User: This site poses a mixed chemical problem. Greasy phenylalanines lie close to acidic side chains and exposed backbone, so a binder has to cover oily surface and answer negative charge within one small patch. The target is the ATP synthase F1 complex delta/epsilon subunit N-terminal domain-containing protein from Candidatus Purcelliella pentastirinorum, and the binder is a nanobody. Both chains are numbered sequentially from their first residue.

Target sequence: MLNLNIFGFENNFSFNNILKIYVMSFYGELCIYPNHSPLLVYVKSGIVLYDNKKQFFISKSLLEIKKNIVTVFTDIIKYDFNINIFSIKFFCK

Starting nanobody: QVQLVESGGALVQPGGSLRLSCAASGFTFSSYMLRWYRQAPGKEREWVAGMIVALERTSYEDSVKGRFTISRDDARNTVYLQMNSLKPEDTAVYYCNVLASFQYWGQGTQVTVSS

A model of the two together, with the target as the first chain:
Amino acid sequence: MLNLNIFGFENNFSFNNILKIYVMSFYGELCIYPNHSPLLVYVKSGIVLYDNKKQFFISKSLLEIKKNIVTVFTDIIKYDFNINIFSIKFFCK
Amino acid sequence: QVQLVESGGALVQPGGSLRLSCAASGFTFSSYMLRWYRQAPGKEREWVAGMIVALERTSYEDSVKGRFTISRDDARNTVYLQMNSLKPEDTAVYYCNVLASFQYWGQGTQVTVSS
Repeated sequence: MLNLNIFGFENNFSFNNILKIYVMSFYGELCIYPNHSPLLVYVKSGIVLYDNKKQFFISKSLLEIKKNIVTVFTDIIKYDFNINIFSIKFFCK
Repeated sequence: QVQLVESGGALVQPGGSLRLSCAASGFTFSSYMLRWYRQAPGKEREWVAGMIVALERTSYEDSVKGRFTISRDDARNTVYLQMNSLKPEDTAVYYCNVLASFQYWGQGTQVTVSS
């Protein structure tokens, strides 16, 4: 199971027991499952989707993966909104 | 052990300037995020300024934009808050916050702006 931490300037959010996480990295779409190798990557402004149902909009960010902990460093611009996820498709199968 | 120690808080007149320092010991800054918070008497702690180091991105709370500047000196392992054009409403205890492997807080430094 993954833990997700989203650190903004004003606010921090933490979620436990996550099965999978989707982000748009500079290298393309990134799907994160448990036991992902360590990674440090820039993320484009866009959506973070976890467990195919909950979403945050984040600005340009830094994302770290270490020992099933996914940490995002960003300004959080918007959450509690609906982006049409059909255009994202189910990349995280 | 990682420690953060703020310094530079003082009593100043309105319109004055101060530079706060936050010295880290116990690790070298490979820090991802640096933040300053403040807490006025009887109020909640509020965010003031922040920096995402790898993105060279800074941001400020609206009431301090143009007056306050966050910066760092990696050689001294120190974060700064330059505060200019100080106002009585800036009176607070100022706290340094560093995100590296863990989140770390300093104990605070008092800034008082009054005639």

What does the template hold on to before any edit?

Model: Structures and binding effects here are all computed inferences, not laboratory observations. In the model, the binder's M33, I52 and L99 cover the target's F7, F9 and F73. Binder R35 hydrogen-bonds to N12 and to the backbone of G8, R57 forms a salt bridge with D75, and Y32 hydrogen-bonds to E64. L55 rests against Y42, K60 and S61. The template is always the best design so far, and an edit joins it only when the modelled interaction gets stronger.

User: M51 sits in CDR2. What does M51L do, trading one greasy side chain for another?

Model: The modelled interaction gets weaker, so M51 stays. M51 makes only slight contact with the target's F9, and L51 has no reliably predicted placement. Both side chains are hydrophobic, and the contacts don't explain the loss.

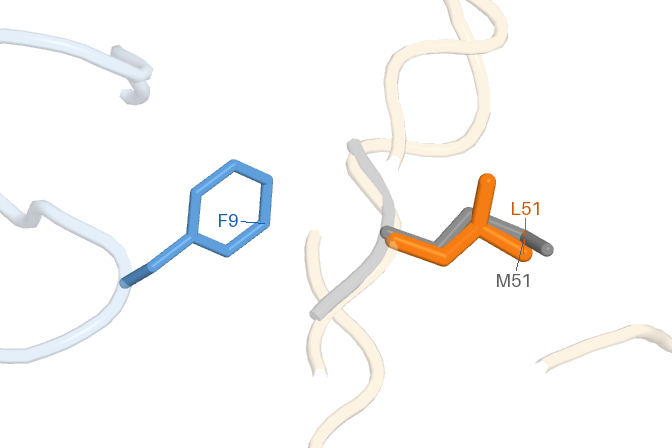
Close-up of M51L beside target residue F9, with the old side chain in gray, the new one in orange and the target in blue. Only one of the repeated predictions is pictured each time, with dashes for its possible hydrogen bonds; the text goes by what most predictions agree on, which may be fewer bonds.

User: Next, two CDR2 edits together: G50F+S59I. One adds a large aromatic ring where there is no side chain, and the other replaces a small polar residue with a greasy one.

Model: This pair makes the modelled interaction weaker, and the template is unchanged. G50 just grazes F9, while S59 sits against it. Neither F50 nor I59 gets a dependable position in the model. Bulk at position 50 may be hard to fit, but the pair can't show which edit does the harm.

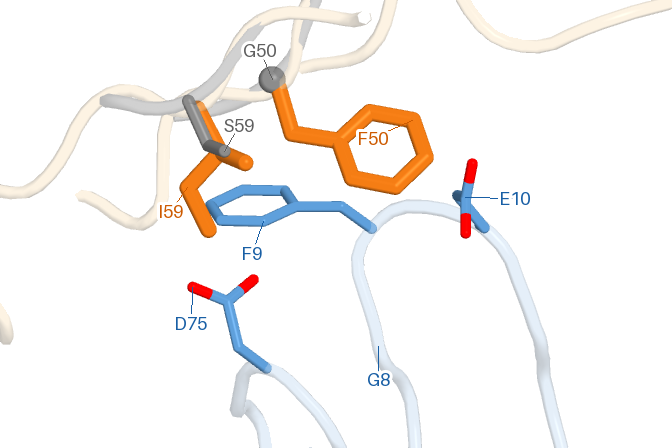
Close-up of G50F+S59I laid onto the earlier design's pose, with target residues G8, F9, E10 and D75.

User: A54, also in CDR2, is small. What does A54L change?

Model: Hardly anything: the modelled interaction stays about the same, and A54 is kept. The backbone hydrogen bond from position 54 to the target's Y42 survives the edit. L54 adds packing against L62, while Y32 loses its packing against E64. The greasy gain may simply be offset by that loss.

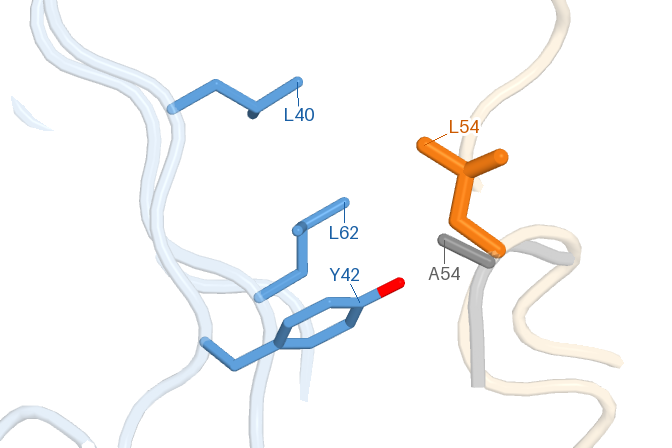
Close-up of A54L, with target residues L40, Y42 and L62.

User: Back to S59, this time alone. S59T keeps the hydroxyl and adds a methyl group.

Model: Weaker again, by the model's estimate, so S59 remains. The serine packs against F9, and the model can't place T59 with confidence. The contacts give no clear reason why so small a change should cost binding.

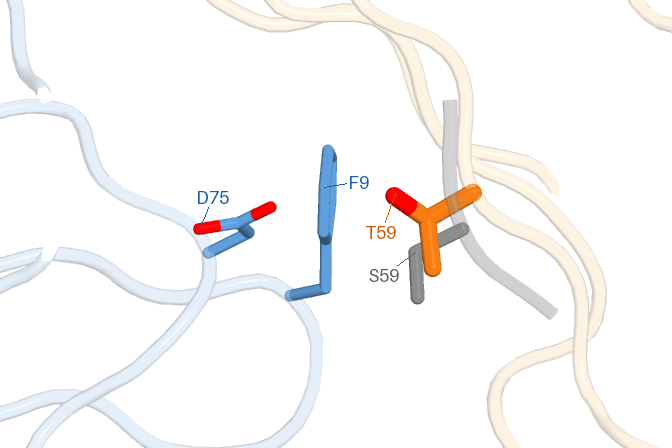
Close-up of S59T, with target residues F9 and D75.

User: And S59E, which puts a negative charge at the same position?

Model: The modelled interaction gets weaker, and the template keeps S59. The serine's packing on F9 gives way to a glutamate with no trustworthy pose. The target's D75 is nearby and also negative, so repulsion is a likely reason.

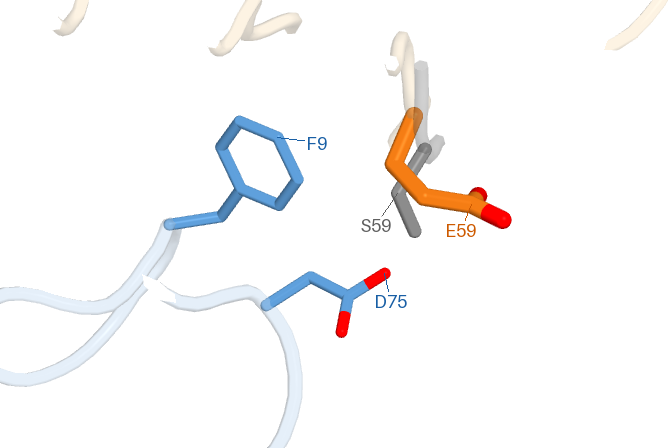
Close-up of S59E, with target residues F9 and D75.

User: M33 is in CDR1. What happens with M33K, which swaps a greasy chain for a positively charged one?

Model: The prediction is a weaker interaction, and M33 stays. It packs against the target's G8, F9 and F73, whereas K33 isn't placed reliably. A charged group is probably a poor replacement for a greasy one between two phenylalanines.

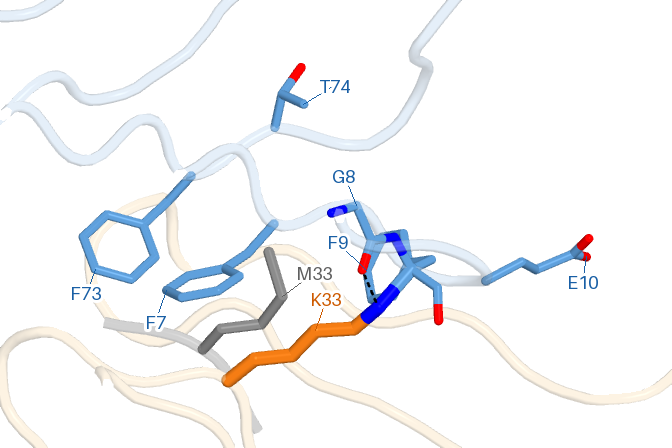
Close-up of M33K, with target residues F7, G8, F9, E10, F73 and T74.

User: R35 lies at the end of CDR1. R35L removes its charge and its hydrogen-bonding groups.

Model: On this template, the modelled interaction gets weaker, so R35 is retained. The arginine side chain hydrogen-bonds to N12 and to the backbone of G8, and it packs on F9. L35 has no firm predicted pose, but leucine can't make those side-chain hydrogen bonds, which may account for the loss.

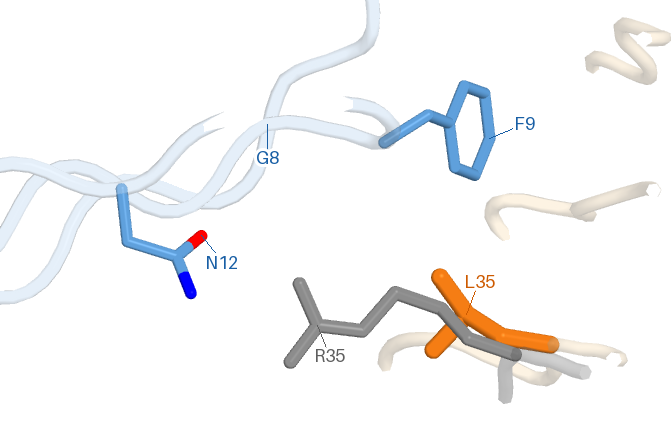
Close-up of R35L, with target residues G8, F9 and N12.

User: Now two CDR2 edits at once, L55G+R57H. The first removes a side chain, and the second replaces arginine with a histidine that is less reliably charged.

Model: Together they leave the modelled interaction weaker, and neither is carried forward. L55 packs against Y42, K60 and S61, and R57 forms a salt bridge with D75. The model settles on no clear position for either replacement. Lost greasy surface and a less certain positive charge could both matter, but the pair doesn't separate them.

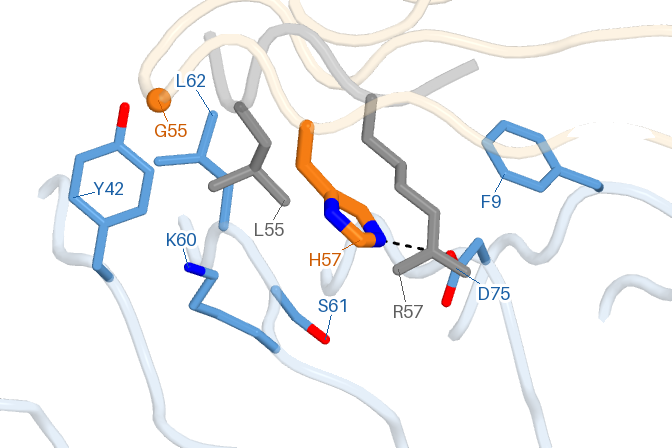
Close-up of L55G+R57H, with target residues F9, Y42, K60, S61, L62 and D75.

User: What about Y32D in CDR1, an aromatic ring replaced by a short acid?

Model: That edit weakens the modelled interaction, so Y32 stays. The tyrosine packs on L62, E64 and F73 and hydrogen-bonds to E64. D32 can't be placed with any certainty, and its negative charge would probably be unwelcome near the target's E64.

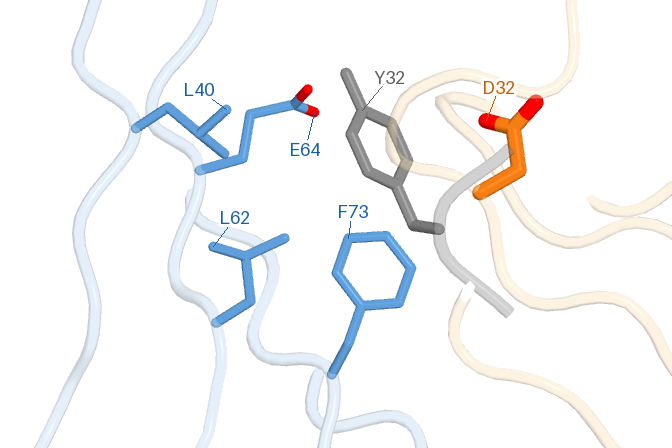
Close-up of Y32D, with target residues L40, L62, E64 and F73.

User: Position 35 again, with an aromatic residue: R35Y.

Model: It also comes out weaker in the model, and R35 remains in the template. The arginine's hydrogen bonds to N12 and the G8 backbone, along with its packing on F9, are replaced by a tyrosine whose pose is unclear. Tyrosine can hydrogen-bond but carries no positive charge, so it may not stand in for arginine here.

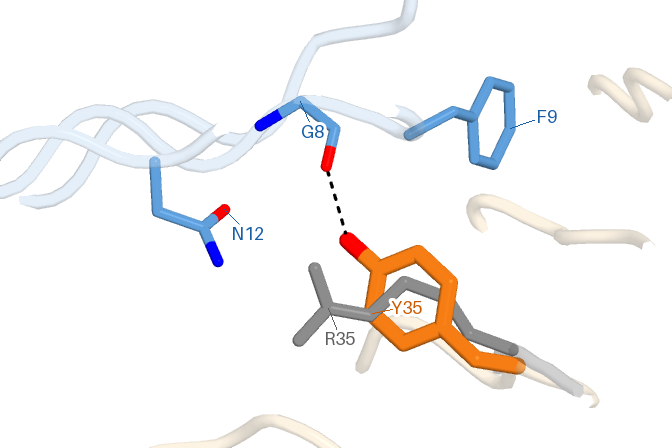
Close-up of R35Y, with target residues G8, F9 and N12.

User: I52 is in CDR2. What does I52K do, with a positive charge in place of a greasy branch?

Model: The modelled interaction gets weaker, and I52 is kept. The isoleucine packs against F9, F73 and T74, and no confident position emerges for K52. As with M33K, a charge probably suits this phenylalanine-lined surface poorly.

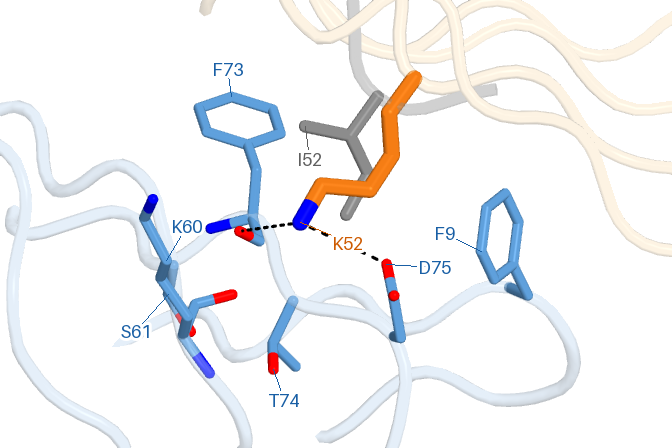
Close-up of I52K, with target residues F9, K60, S61, F73, T74 and D75.

User: Position 59 once more: S59R brings in a long, positively charged side chain.

Model: Here the modelled interaction gets stronger, and S59R joins the template. S59 packs only on F9. R59 keeps that contact, adds packing on D75 and forms salt bridges with both E10 and D75. A positive charge between two acids is the likely reason.

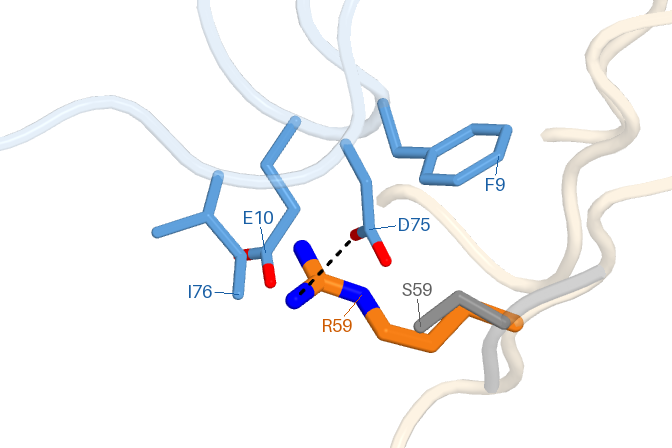
Close-up of S59R, with target residues F9, E10, D75 and I76.

User: On this new template, what does Y32N do? It replaces the ring with a small, neutral, polar side chain.

Model: The modelled interaction is about unchanged, so the template keeps Y32. In this template Y32 packs only on F73, and N32 makes no lasting contact with the target. The tyrosine may contribute little here, which would leave little to lose.

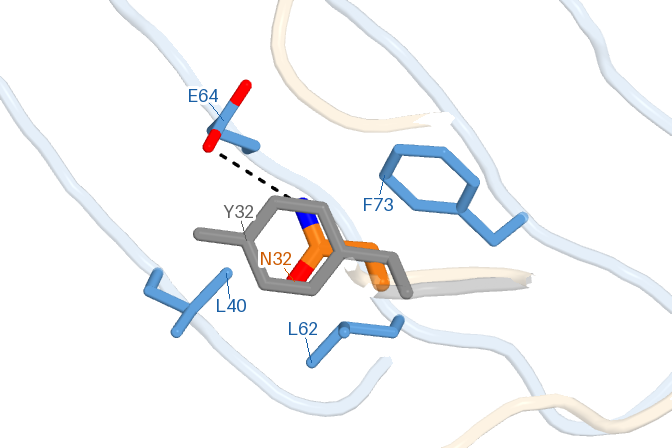
Close-up of Y32N, with target residues L40, L62, E64 and F73.

User: Next is a pair across two loops, M33Y+I52H. Both edits exchange greasy side chains for rings with polar groups.

Model: The modelled interaction gets much weaker, and both original residues stay. M33 packs on G8, F9 and F73, and I52 on F9, F73 and T74, while the model finds no convincing pose for Y33 or H52. Polar groups may fit badly against this greasy surface, though the share of each edit is unknown.

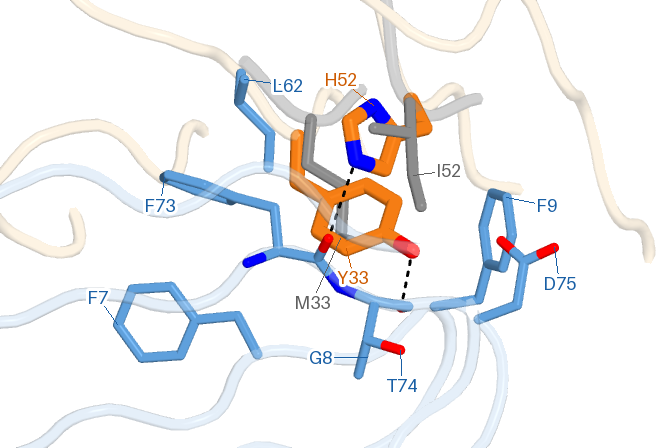
Close-up of M33Y+I52H, with target residues F7, G8, F9, L62, F73, T74 and D75.

User: G50 alone, then. G50N adds a modest polar side chain.

Model: A large loss: the modelled interaction becomes much weaker, and G50 stays. The glycine only brushes F9, so little direct contact is at stake, and N50 has no settled pose. The added size may be what the interface can't accommodate.

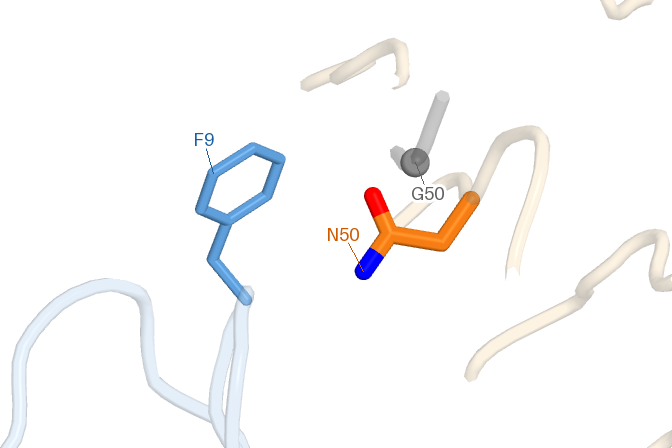
Close-up of G50N, with target residue F9.

User: L99 sits in CDR3. What happens when L99A trims it to a single methyl group?

Model: The modelled interaction gets stronger, and L99A enters the template. A99 still packs on F7, as L99 does, and binder Q103 now packs there too. R59 loses its salt bridge with E10 in this model. The smaller side chain may make room for Q103.

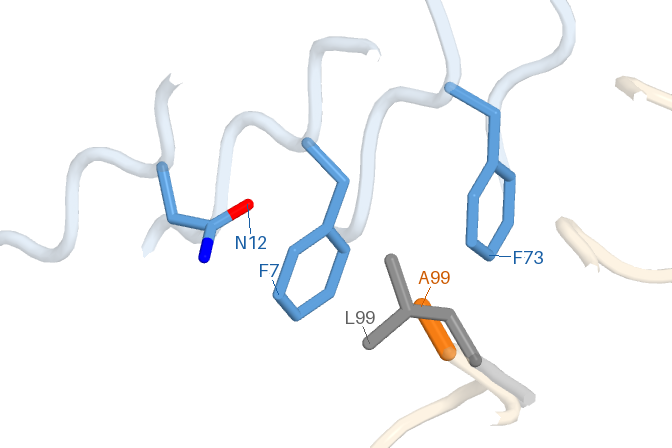
Close-up of L99A, with target residues F7, N12 and F73.

User: Now R35L+R57Y, which replaces two arginines with a greasy residue and an aromatic one.

Model: This pair gives a stronger modelled interaction, and both edits are carried forward. L35 keeps the packing on F9 but gives up the hydrogen bonds to N12 and the G8 backbone. Y57 still packs on F9 and D75, with a hydrogen bond to D75 replacing the salt bridge. Elsewhere, R59 regains its salt bridge with E10, A99 also reaches F73, and Y37 replaces W47 in hydrogen-bonding to the F9 backbone, while I52 loses F73. Two uncharged side chains may suit F9 better. R35L alone weakens the starting design, so its effect seems to depend on its surroundings, and the pair doesn't show which edit helps.

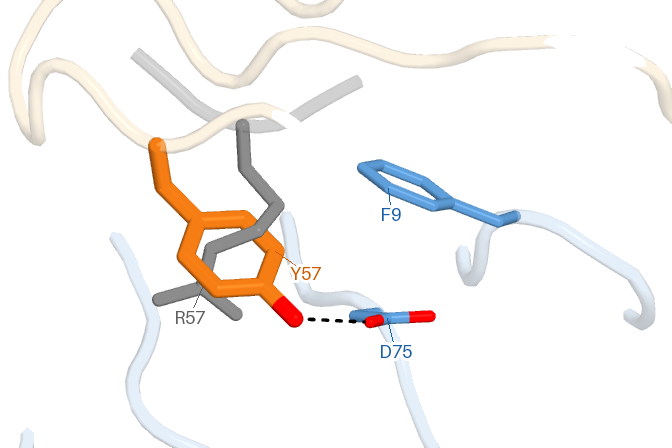
Close-up of R57Y from the variant R35L+R57Y, with target residues F9 and D75.

User: What about G50A, the smallest side chain that can be added at position 50?

Model: Even this makes the modelled interaction much weaker, so G50 stays. The glycine barely meets F9, and A50 has no reliable pose. With F50 and N50 also in losing variants, the likely inference is that there is little room here for any side chain.

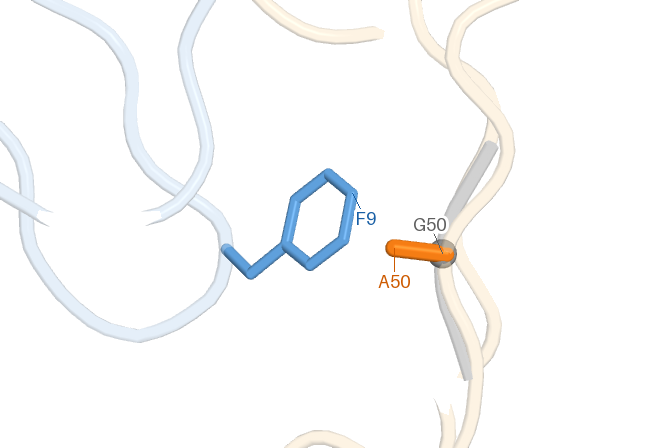
Close-up of G50A laid onto the earlier design's pose, with target residue F9.

User: And Y32I+A54L, which puts greasy side chains at both positions?

Model: No real change: the modelled interaction stays about the same, and the template keeps Y32 and A54. Neither Y32 nor I32 holds a steady contact with the target. A54 and L54 both keep the backbone hydrogen bond to Y42 and the packing on L62, so the matching contacts fit the flat result.

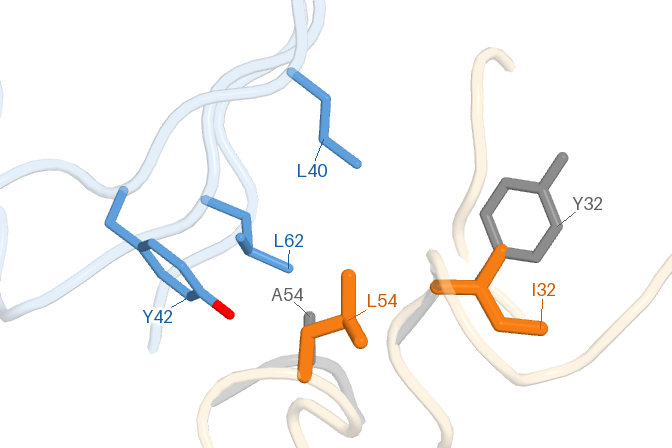
Close-up of Y32I+A54L, with target residues L40, Y42 and L62.

User: Which design is the best overall, and what sets it apart from the start?

Model: The best is the template carrying S59R, L99A, R35L and R57Y. Its predicted interaction is much stronger than the starting design's, though the model is only moderately confident in the interface. R59 bridges E10 and D75, Y57 hydrogen-bonds to D75, and Q103 packs on F7 and hydrogen-bonds to N12.

Final nanobody: QVQLVESGGALVQPGGSLRLSCAASGFTFSSYMLLWYRQAPGKEREWVAGMIVALEYTRYEDSVKGRFTISRDDARNTVYLQMNSLKPEDTAVYYCNVAASFQYWGQGTQVTVSS

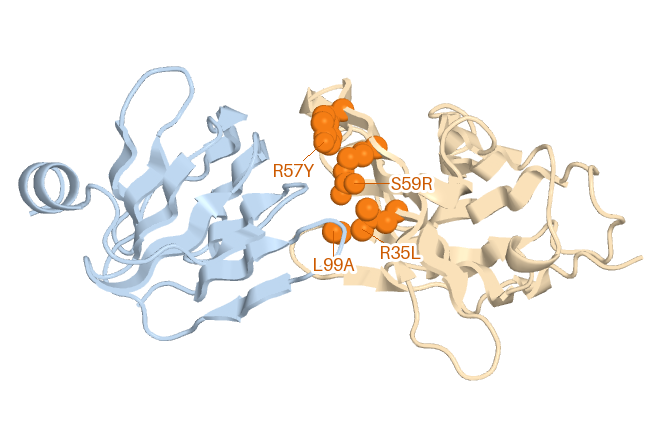
The whole final complex, with the target in pale blue, the binder in pale orange and the side chains that differ from the start as orange spheres.

User: So what does this target want from a binder?

Model: The predictions favor a greasy center with positive charge at its acidic edge. M33 and I52 cover the phenylalanine surface, and lysine weakens the modelled interaction at either position. The polar rings Y33 and H52 fail as a pair, so their separate costs are unknown. At position 99, small alanine is favored over leucine.

Near E10 and D75, position 59 calls for arginine: threonine and glutamate both weaken the modelled interaction, as does isoleucine when paired with G50F. Y57 also serves D75, but its benefit is known only alongside L35. Leucine at 35 is favored in that pairing, not alone on the starting design, where tyrosine is also disfavored.

Position 50 is best left as glycine, and M51 is favored over leucine for reasons the contacts don't show. L55 covers Y42, K60 and S61, and losing it together with R57 is costly. Position 54 tolerates alanine or leucine while its backbone holds Y42. Position 32 is permissive in the later templates, where asparagine makes little difference, as does isoleucine paired with A54L. Aspartate there weakens the starting design, so a negative charge near E64 is best avoided.